# Side-chain requirements of a minibinder against a bacterial carrier domain-containing protein

A glutamate lies at the edge of a leucine-rich helical surface on the target, a bacterial carrier domain-containing protein. Beyond it, a short loop leads to a second helical patch, where a proline and an isoleucine sit among acidic residues. A 70-residue helical minibinder is modelled across this site.

Target sequence: MLEKVRGIAADVLQVGTGEITPQSSTETIEGWDSLRHLSLILAFEQEFGVQFEPEDIDSMNSVERIVGVLEAKLDHRA

Starting binder sequence: SVNEDEVAAEVRRRLEEIAGGKYPELVERNYRLFRAFLEVNRGKLSAAAIDRAAQIIIDKFDYEVAELNQ

Modelled complex:
Amino acid sequence: MLEKVRGIAADVLQVGTGEITPQSSTETIEGWDSLRHLSLILAFEQEFGVQFEPEDIDSMNSVERIVGVLEAKLDHRA
Amino acid sequence: SVNEDEVAAEVRRRLEEIAGGKYPELVERNYRLFRAFLEVNRGKLSAAAIDRAAQIIIDKFDYEVAELNQ
């Protein structure tokens, strides 16, 4: 899961995958603004077949937090 | 295109409705975010993707306004 999340994040944020770590966040990546955040949400919804709730989106401000939300949503369906 | 303009107008209407005459700067900020999203992704989105983006913005705003009104 982490590798897929890193790939999508690198593509949407227009940075190299080597620049994306679990700690990468809206505070550490300059281009991670509200516009790119919306694009990321959509990309993750399409890739993983989930729909995020507003409170999920509020918490999804780093790669590791995004992975955590995705894991919870996919586990809930299982 | 015309479909995108119609969706954007609906987004603005819904944001204003949720705001109830309050938070005009937040309404404007979220509307401009949606317009910027459409512009950056021109020609790359299905109608379904556009509608989902609109839904995300509207639902997040509804959540935020509910918290602000507490």
């Amino acid at each position: 899961m982490l590798e897929k999340v890193r790939g999508i994040a690198a593509d949407v944020l227009q940075v190299g995958t080597g620049e994306i770590t679990p700690q990468s966040s809206t505070e550490t990546i300059e281009g991670w603004d509200s516009l790119r955040h919306l694009s990321l949400i959509l990309a993750f919804e399409q890739e993983f077949g989930v729909q995020f709730e507003p409170e999920d989106i509020d918490s999804m401000n780093s790669v590791e937090r995004i992975v955590g939300v995705l894991e919870a949503k996919l586990d809930h369906r299982a | 295109s015309v479909n995108e303009d119609e969706v954007a107008a609906e987004v603005r209407r819904r944001l204003e409705e949720i705001a109830g005459g309050k938070y005009p700067e937040l309404v404007e900020r979220n509307y401009r975010l949606f317009r910027a999203f459409l512009e950056v992704n021109r020609g790359k989105l299905s109608a379904a993707a556009i509608d989902r983006a609109a839904q995300i913005i509207i639902d997040k705003f509804d959540y935020e306004v509910a918290e602000l009104n507490q």

All structures and effects on binding described here come from computation, and none is measured experimentally.

From helix 2 of the binder, Leu33, Phe37 and Val40 gather around target Leu35, with Leu33 also meeting target Ser34 and Phe37 reaching target Leu38 and Leu42. From helix 3, Ile56 covers those last two leucines, and binder Ile57 adds to the cover of Leu38. Binder Arg52 pairs with the glutamate, target Glu45. Further along, binder Lys60 rests on target Ile57, and binder Tyr63 on target Pro54 and Glu55.

All changes are in the binder. Each mutant is built from and compared with the reference, the best design up to that point, which is initially the starting sequence.

## Arg52Ala

With Arg52Ala, the modelled interaction gets much weaker. In the reference, this helix 3 arginine lies against target Leu42 and Gln51, forms a salt bridge with Glu45 and donates a hydrogen bond to the backbone of target Phe52. Alanine has neither the reach nor the polar group for this. The binder adopts a different pose, with Ala52 against target Leu35, which suggests that the arginine helps to fix its position.

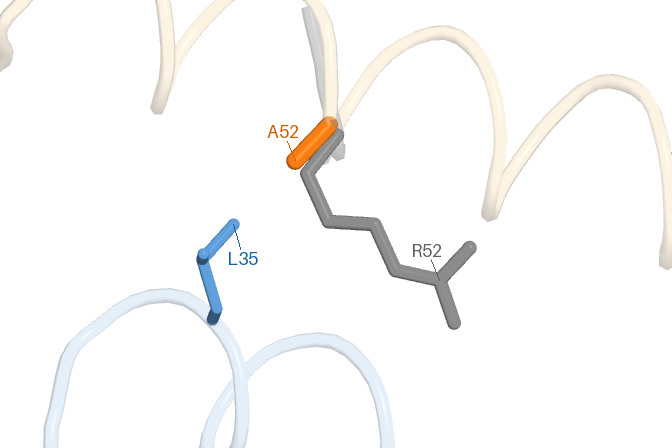
Arg52Ala near target Leu35, with the old binder laid onto the new pose; in close-ups the old side chain is gray, the new one orange and target residues blue. Each close-up shows one of several predicted models, with close polar atoms joined by dashes; a bond that most other predictions lack is treated as absent in the text.

## Leu33Tyr/Ala49Gln/Arg52Tyr/Tyr63Trp

The Leu33Tyr/Ala49Gln/Arg52Tyr/Tyr63Trp mutant underperforms severely in silico and cannot be placed reliably on the target. It enlarges the side chains facing target Leu35, Gln46 and Pro54, and removes the charge that pairs with Glu45. Loss of the arginine may be enough to explain the result, although crowding elsewhere could contribute.

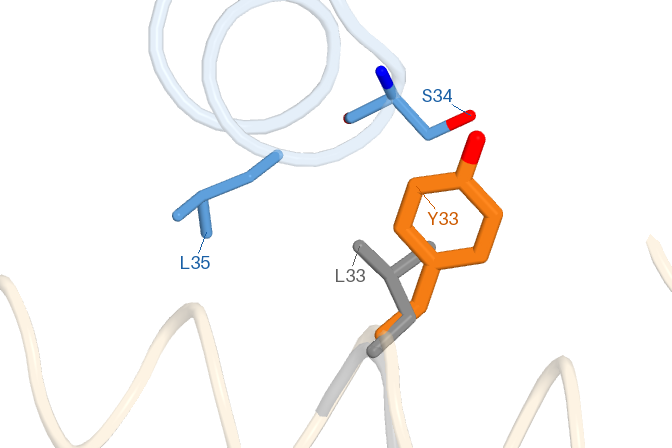
Leu33Tyr beside target Ser34 and Leu35, with the mutant laid onto the earlier design's pose.

## Arg52Lys

Arg52Lys is predicted to be highly damaging. Lysine keeps the positive charge, yet the binder shifts and the new side chain meets target Leu35 instead of Glu45 and the adjoining loop. Charge alone therefore seems insufficient. Arginine's longer side chain ends in a flat guanidinium group with several hydrogen-bond donors, which probably lets it engage a carboxylate and a backbone carbonyl together.

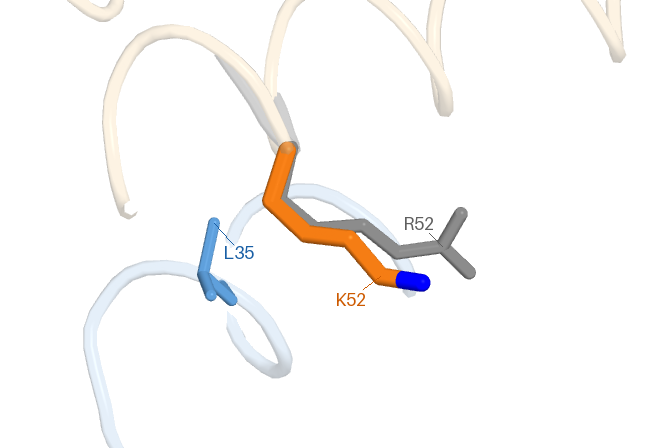
Arg52Lys and target Leu35, with the old binder superimposed on the new pose.

## Val40Ala/Ile57Leu/Lys60Ser/Tyr63Arg

The combination Val40Ala/Ile57Leu/Lys60Ser/Tyr63Arg is predicted to be tolerated, with no clear gain, and is not retained. Ala40 only grazes target Leu35, while binder Leu57 and Ser60 make no lasting contact. In exchange, Arg63 stays against target Pro54 and forms a salt bridge with Asp58, and binder Ile56 trades target Leu42 for Ile41 and Ile57. The gains may offset the losses, or the lost contacts may matter little.

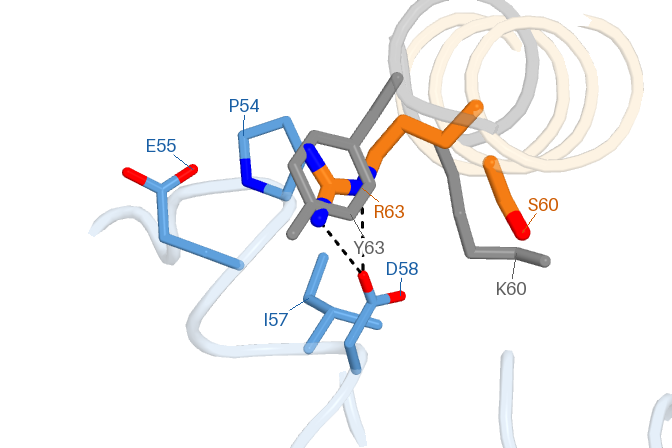
Tyr63Arg and Lys60Ser with target Pro54, Glu55, Ile57 and Asp58.

## Ala49Gly/Arg52Lys

For Ala49Gly/Arg52Lys, the predicted effect is strongly negative. The pose alters, bringing Lys52 against target Leu35. Binder position 49, previously at the fringe of target Leu42 and Gln46, now brushes Leu35 as well. Glycine may loosen helix 3, but lysine alone gives a similar result, so no further cause is needed.

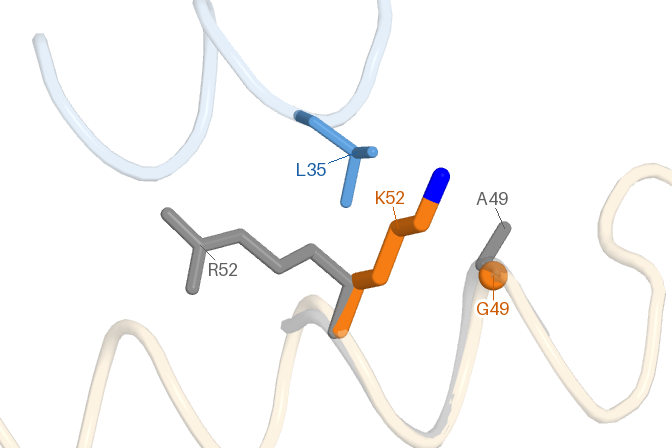
Arg52Lys and Ala49Gly near target Leu35, with the old binder laid onto the new pose.

## Ile56Trp

Ile56Trp makes the modelled interaction far weaker and leaves the binding arrangement uncertain. The isoleucine sits in the middle of the interface, fitted against target Leu38 and Leu42. Tryptophan is also hydrophobic, so the likely difficulty is shape: its large, rigid indole may not fit between closely apposed helices.

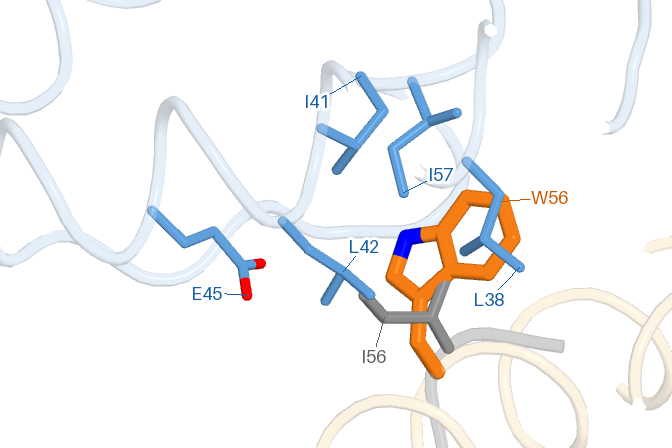
Ile56Trp among target Leu38, Ile41, Leu42, Glu45 and Ile57.

## Phe37Gln/Lys60Tyr

The Phe37Gln/Lys60Tyr mutant performs about as well as the reference in silico and is not carried forward. Gln37 keeps contact with target Leu35 and Leu38, gives up Leu42 and gains a hydrogen bond to Ser39. Tyr60 spreads over target Pro54, Ile57 and Asp58, and both it and binder Tyr63 hydrogen-bond to that aspartate. Binder Ala53 also settles against target Leu42. These additions may compensate for the missing phenyl ring, but the two changes cannot be judged separately.

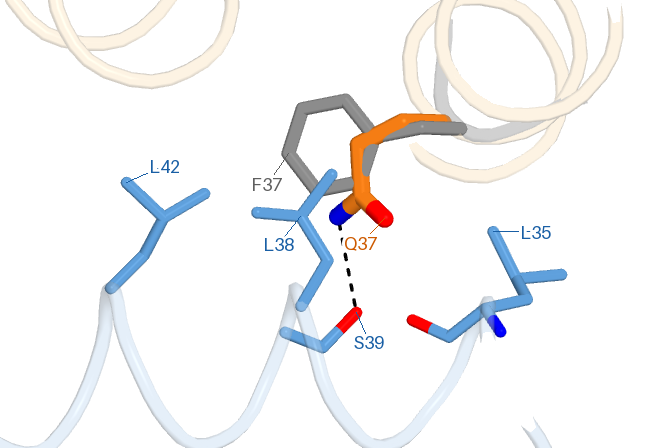
Phe37Gln with target Leu35, Leu38, Ser39 and Leu42.

## Phe37Leu

Phe37Leu underperforms the reference in silico. Leu37 still reaches target Leu35, Leu38 and Leu42 and adds Ser39, but its neighbours rearrange. Binder Leu33 gains target Leu38 and binder Ala53 gains Leu42, whereas binder Ile56 loses both leucines and Arg52 loses Leu42. The cost thus appears to be indirect: a residue can keep its own contacts while disturbing those of the adjacent helix.

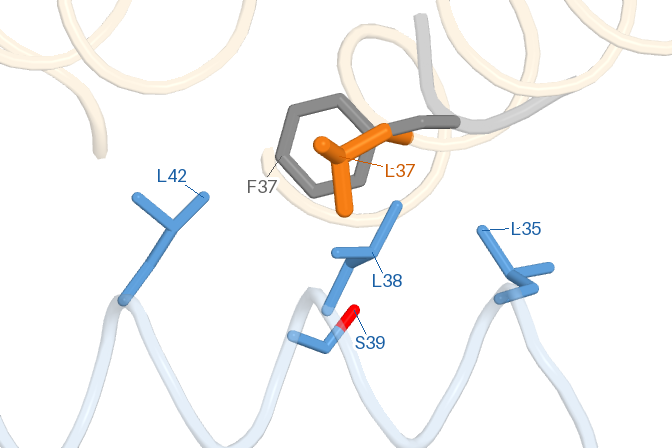
Phe37Leu against target Leu35, Leu38, Ser39 and Leu42.

## Arg52Ser/Asp59Val

Arg52Ser/Asp59Val has a large negative predicted effect, and no dependable model of the complex emerges. Serine is too short to reproduce the arginine's links to target Glu45 and the Phe52 backbone. Binder Asp59 only skims target Pro54 in the reference, making position 52 the likelier cause, although valine is also a modest helix former.

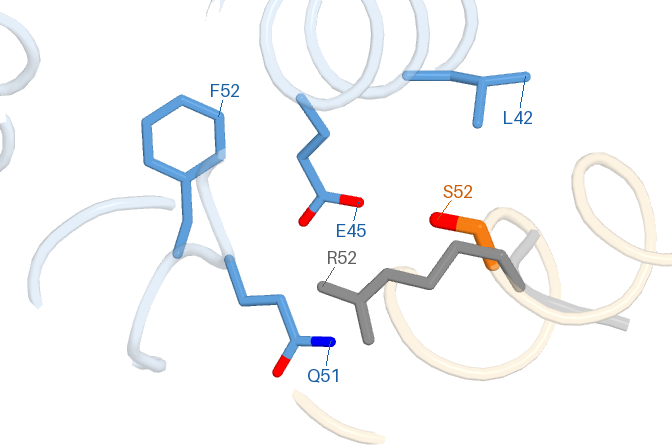
Arg52Ser with target Leu42, Glu45, Gln51 and Phe52.

## Leu33Val/Phe37Arg/Asn41Tyr/Ile57Glu

Together, Leu33Val/Phe37Arg/Asn41Tyr/Ile57Glu are predicted to be very damaging, and the binder's placement becomes unreliable. Arg37 and Glu57 introduce charges where hydrophobic side chains covered the target's leucines, and burying them there would probably be costly. Val33 also shortens a side chain facing target Leu35, while Tyr41 adds bulk near target Ser39. No single change can be assigned the loss.

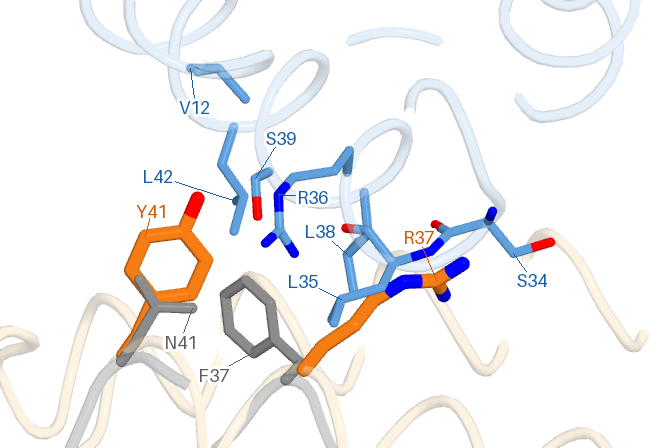
Phe37Arg and Asn41Tyr laid onto the earlier design's pose, near target residues including Leu35, Leu38, Ser39 and Leu42.

## Glu67Arg

With Glu67Arg, the modelled interaction gets stronger, and this mutant becomes the reference. Position 67 lies near the end of helix 3, and neither side chain touches the target consistently, so contacts do not explain the gain. One possibility is that reversing the charge suits the acidic region around target Glu55 and Asp58 at a distance.

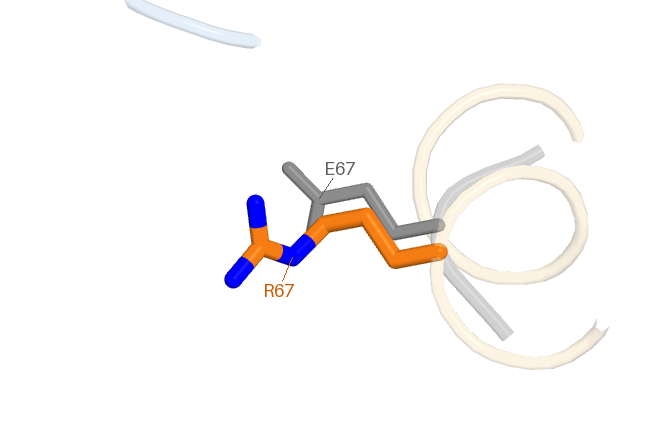
Glu67Arg, with no target residue close enough to be drawn.

## Asp51Phe/Lys60Gln

The Asp51Phe/Lys60Gln mutant outperforms the reference in silico, and both changes are kept alongside Arg67. Gln60 preserves the contact with target Ile57 and extends to Pro54, perhaps because a neutral side chain lies more readily on this nonpolar pair. Binder position 51 has no persistent partner on the target before or after. It does shed a negative charge, however, and an indirect contribution cannot be excluded.

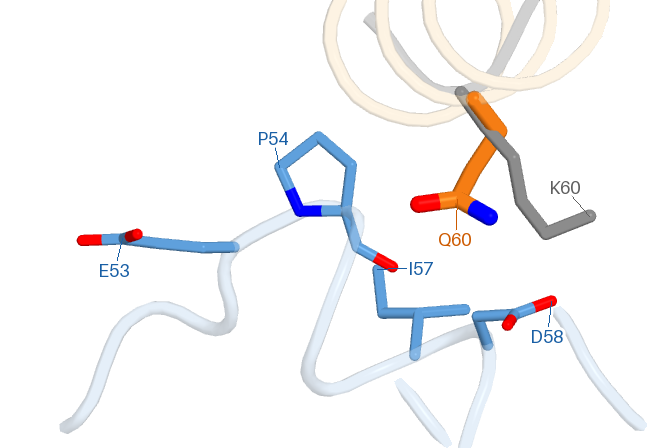
Lys60Gln with target Glu53, Pro54, Ile57 and Asp58.

## Arg52Lys/Ile57Val/Asp59Leu/Gln60Asn

Under Arg52Lys/Ile57Val/Asp59Leu/Gln60Asn, the modelled interaction gets much weaker, with no trustworthy pose from which to read contacts. Binder Val57 and Asn60 shorten the side chains that met target Leu38 and the Pro54 patch, respectively, and Leu59 replaces a peripheral aspartate. Their effects are obscured by Lys52, which is already predicted to be highly damaging alone.

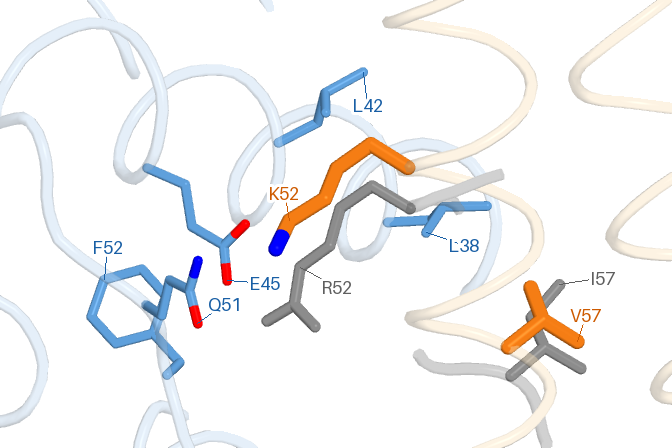
Arg52Lys and Ile57Val with target Leu38, Leu42, Glu45, Gln51 and Phe52.

## Arg52Pro/Ala53Gly

Arg52Pro/Ala53Gly underperforms by a wide margin in silico. The binder is repositioned, with Pro52 on target Leu35 and Gly53 only glancing off Leu35 and Leu38. Besides removing the salt bridge to target Glu45, the pair probably destabilises helix 3, since proline lacks a backbone amide hydrogen and glycine adds flexibility.

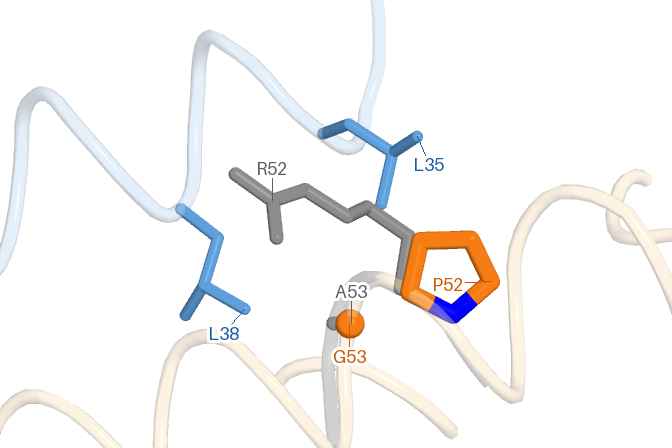
Arg52Pro and Ala53Gly near target Leu35 and Leu38, with the old binder overlaid on the new pose.

## Glu4Asp/Phe34Ile/Ala49Thr/Gln60Met

The set Glu4Asp/Phe34Ile/Ala49Thr/Gln60Met is predicted to be advantageous and gives the new reference. Thr49 forms a hydrogen bond with target Gln46, which alanine merely approached. The flexible, nonpolar Met60 lies across target Pro54 and Ile57 and reaches Asp58. Elsewhere, binder Ala53 closes onto target Leu38 and binder Tyr63 hydrogen-bonds to target Asp58, while binder Ala36 loses touch with target Leu35.

Asp4 in helix 1 and Ile34 in helix 2 make no sustained contact with the target. Thr49 and Met60 are therefore the more plausible sources of the gain, though neither is tested alone.

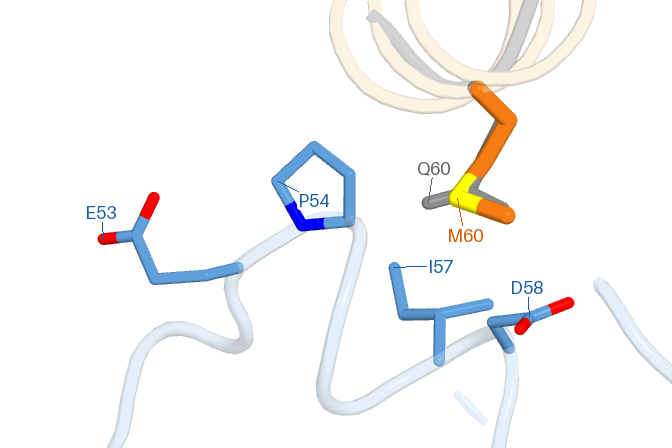
Gln60Met with target Glu53, Pro54, Ile57 and Asp58.

## Arg52Val/Ala53Val/Asp59Gln/Tyr63Asn

The predicted effect of Arg52Val/Ala53Val/Asp59Gln/Tyr63Asn is sharply negative, and the complex is poorly defined. Val52 cannot pair with target Glu45, and Val53 adds a branch where alanine fits against target Leu38. Asn63 removes the ring that covered target Pro54, Glu55 and Asp58, while Gln59 alters a marginal position. The result matches the other replacements of Arg52, although several changes may contribute.

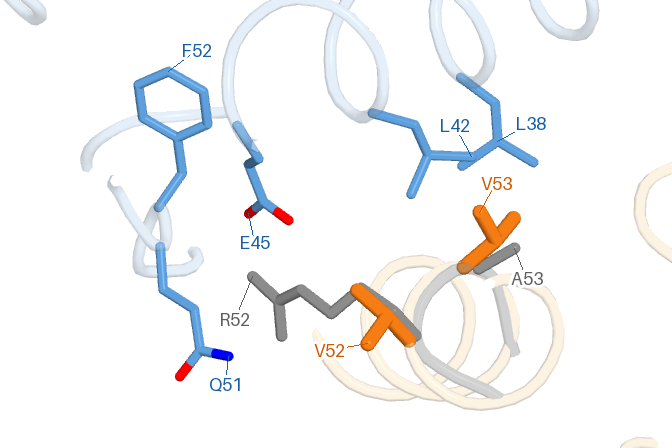
Arg52Val and Ala53Val laid onto the earlier design's pose, with target Leu38, Leu42, Glu45, Gln51 and Phe52.

## Leu33Phe/Phe37Tyr

Leu33Phe/Phe37Tyr leaves the modelled interaction essentially unchanged, and the reference stands. Both helix 2 positions keep their partners, with Phe33 adding target Leu38 and Tyr37 a hydrogen bond to target Ser39. Binder Ala36 regains target Leu35 and binder Ile56 reaches target Ile57, but Ala53 leaves target Leu38 and Tyr63 loses its hydrogen bond to target Asp58. The larger side chains seem to redistribute contact without a net benefit.

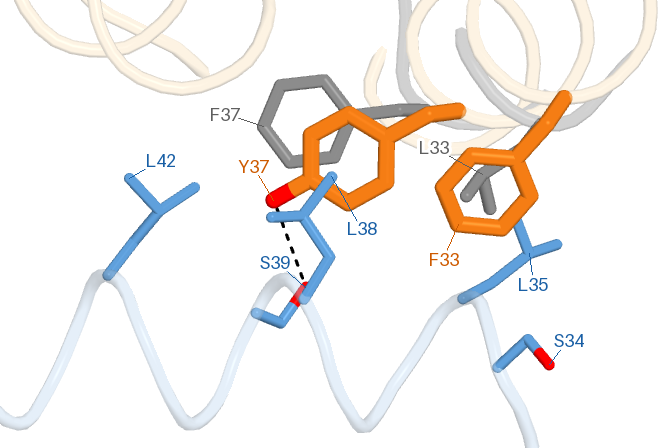
Phe37Tyr and Leu33Phe with target Ser34, Leu35, Leu38, Ser39 and Leu42.

## Asp62Glu/Tyr63Arg

Asp62Glu/Tyr63Arg is predicted to be tolerated without advantage and is not adopted. Arg63 covers target Pro54, Glu55 and Asp58 as tyrosine does, replacing the hydrogen bond to Asp58 with a salt bridge. Binder Ile56 gains target Ile57, and position 62 stays out of the interface. An ion pair at this edge, where water competes for both charges, may be worth no more than the interaction it replaces.

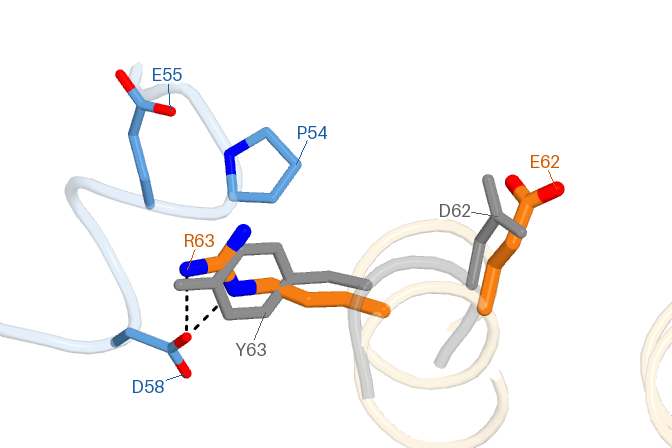
Tyr63Arg and Asp62Glu with target Pro54, Glu55 and Asp58.

## Glu4Asp/Phe34Ile/Ala49Thr/Asp51Phe/Lys60Met/Glu67Arg

The best design overall accumulates Glu4Asp/Phe34Ile/Ala49Thr/Asp51Phe/Lys60Met/Glu67Arg, with position 60 passing through glutamine on the way. It far outperforms the starting binder in silico, and its interface is predicted with confidence.

Final binder sequence: SVNDDEVAAEVRRRLEEIAGGKYPELVERNYRLIRAFLEVNRGKLSAATIFRAAQIIIDMFDYEVARLNQ

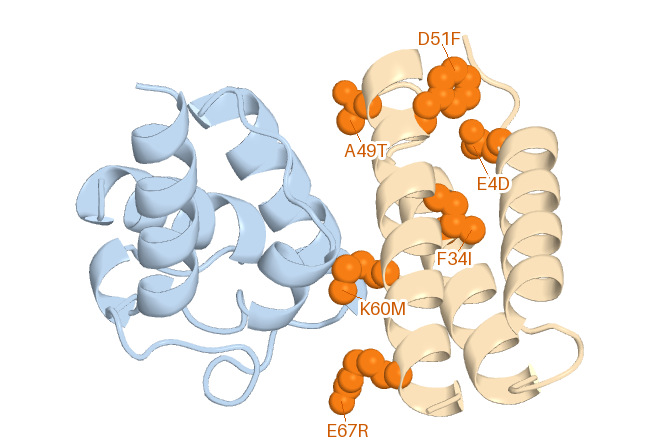
The whole final complex, with the target pale blue, the binder pale orange and the side chains that differ from the start as orange spheres.

## What the target wants from a binder

Above all, the predictions favour arginine at binder position 52, linking target Glu45 to the backbone of Phe52. Every mutant lacking it fares far worse in silico, even when lysine is the only change. Beside it, they favour a close hydrophobic fit over target Leu35, Leu38 and Leu42, supplied by binder Leu33, Phe37, Ala53, Ile56 and Ile57. Phenylalanine is preferred to leucine at position 37, while tyrosine and glutamine, both hydrogen-bonding to target Ser39, are tolerated in the combinations examined.

The margins allow more choice. The favoured combinations place threonine at position 49, opposite target Gln46, and a fairly long, uncharged side chain such as methionine at position 60, over target Pro54 and Ile57. Position 63 can address target Asp58 with either tyrosine or arginine. Arginine is preferred to glutamate at position 67, despite the absence of a consistent contact.

The predictions argue against replacing Arg52 or putting tryptophan at position 56. Less certainly, because the evidence comes from combined changes, they also disfavour charged side chains over the target's leucines and helix-breaking residues in helix 3.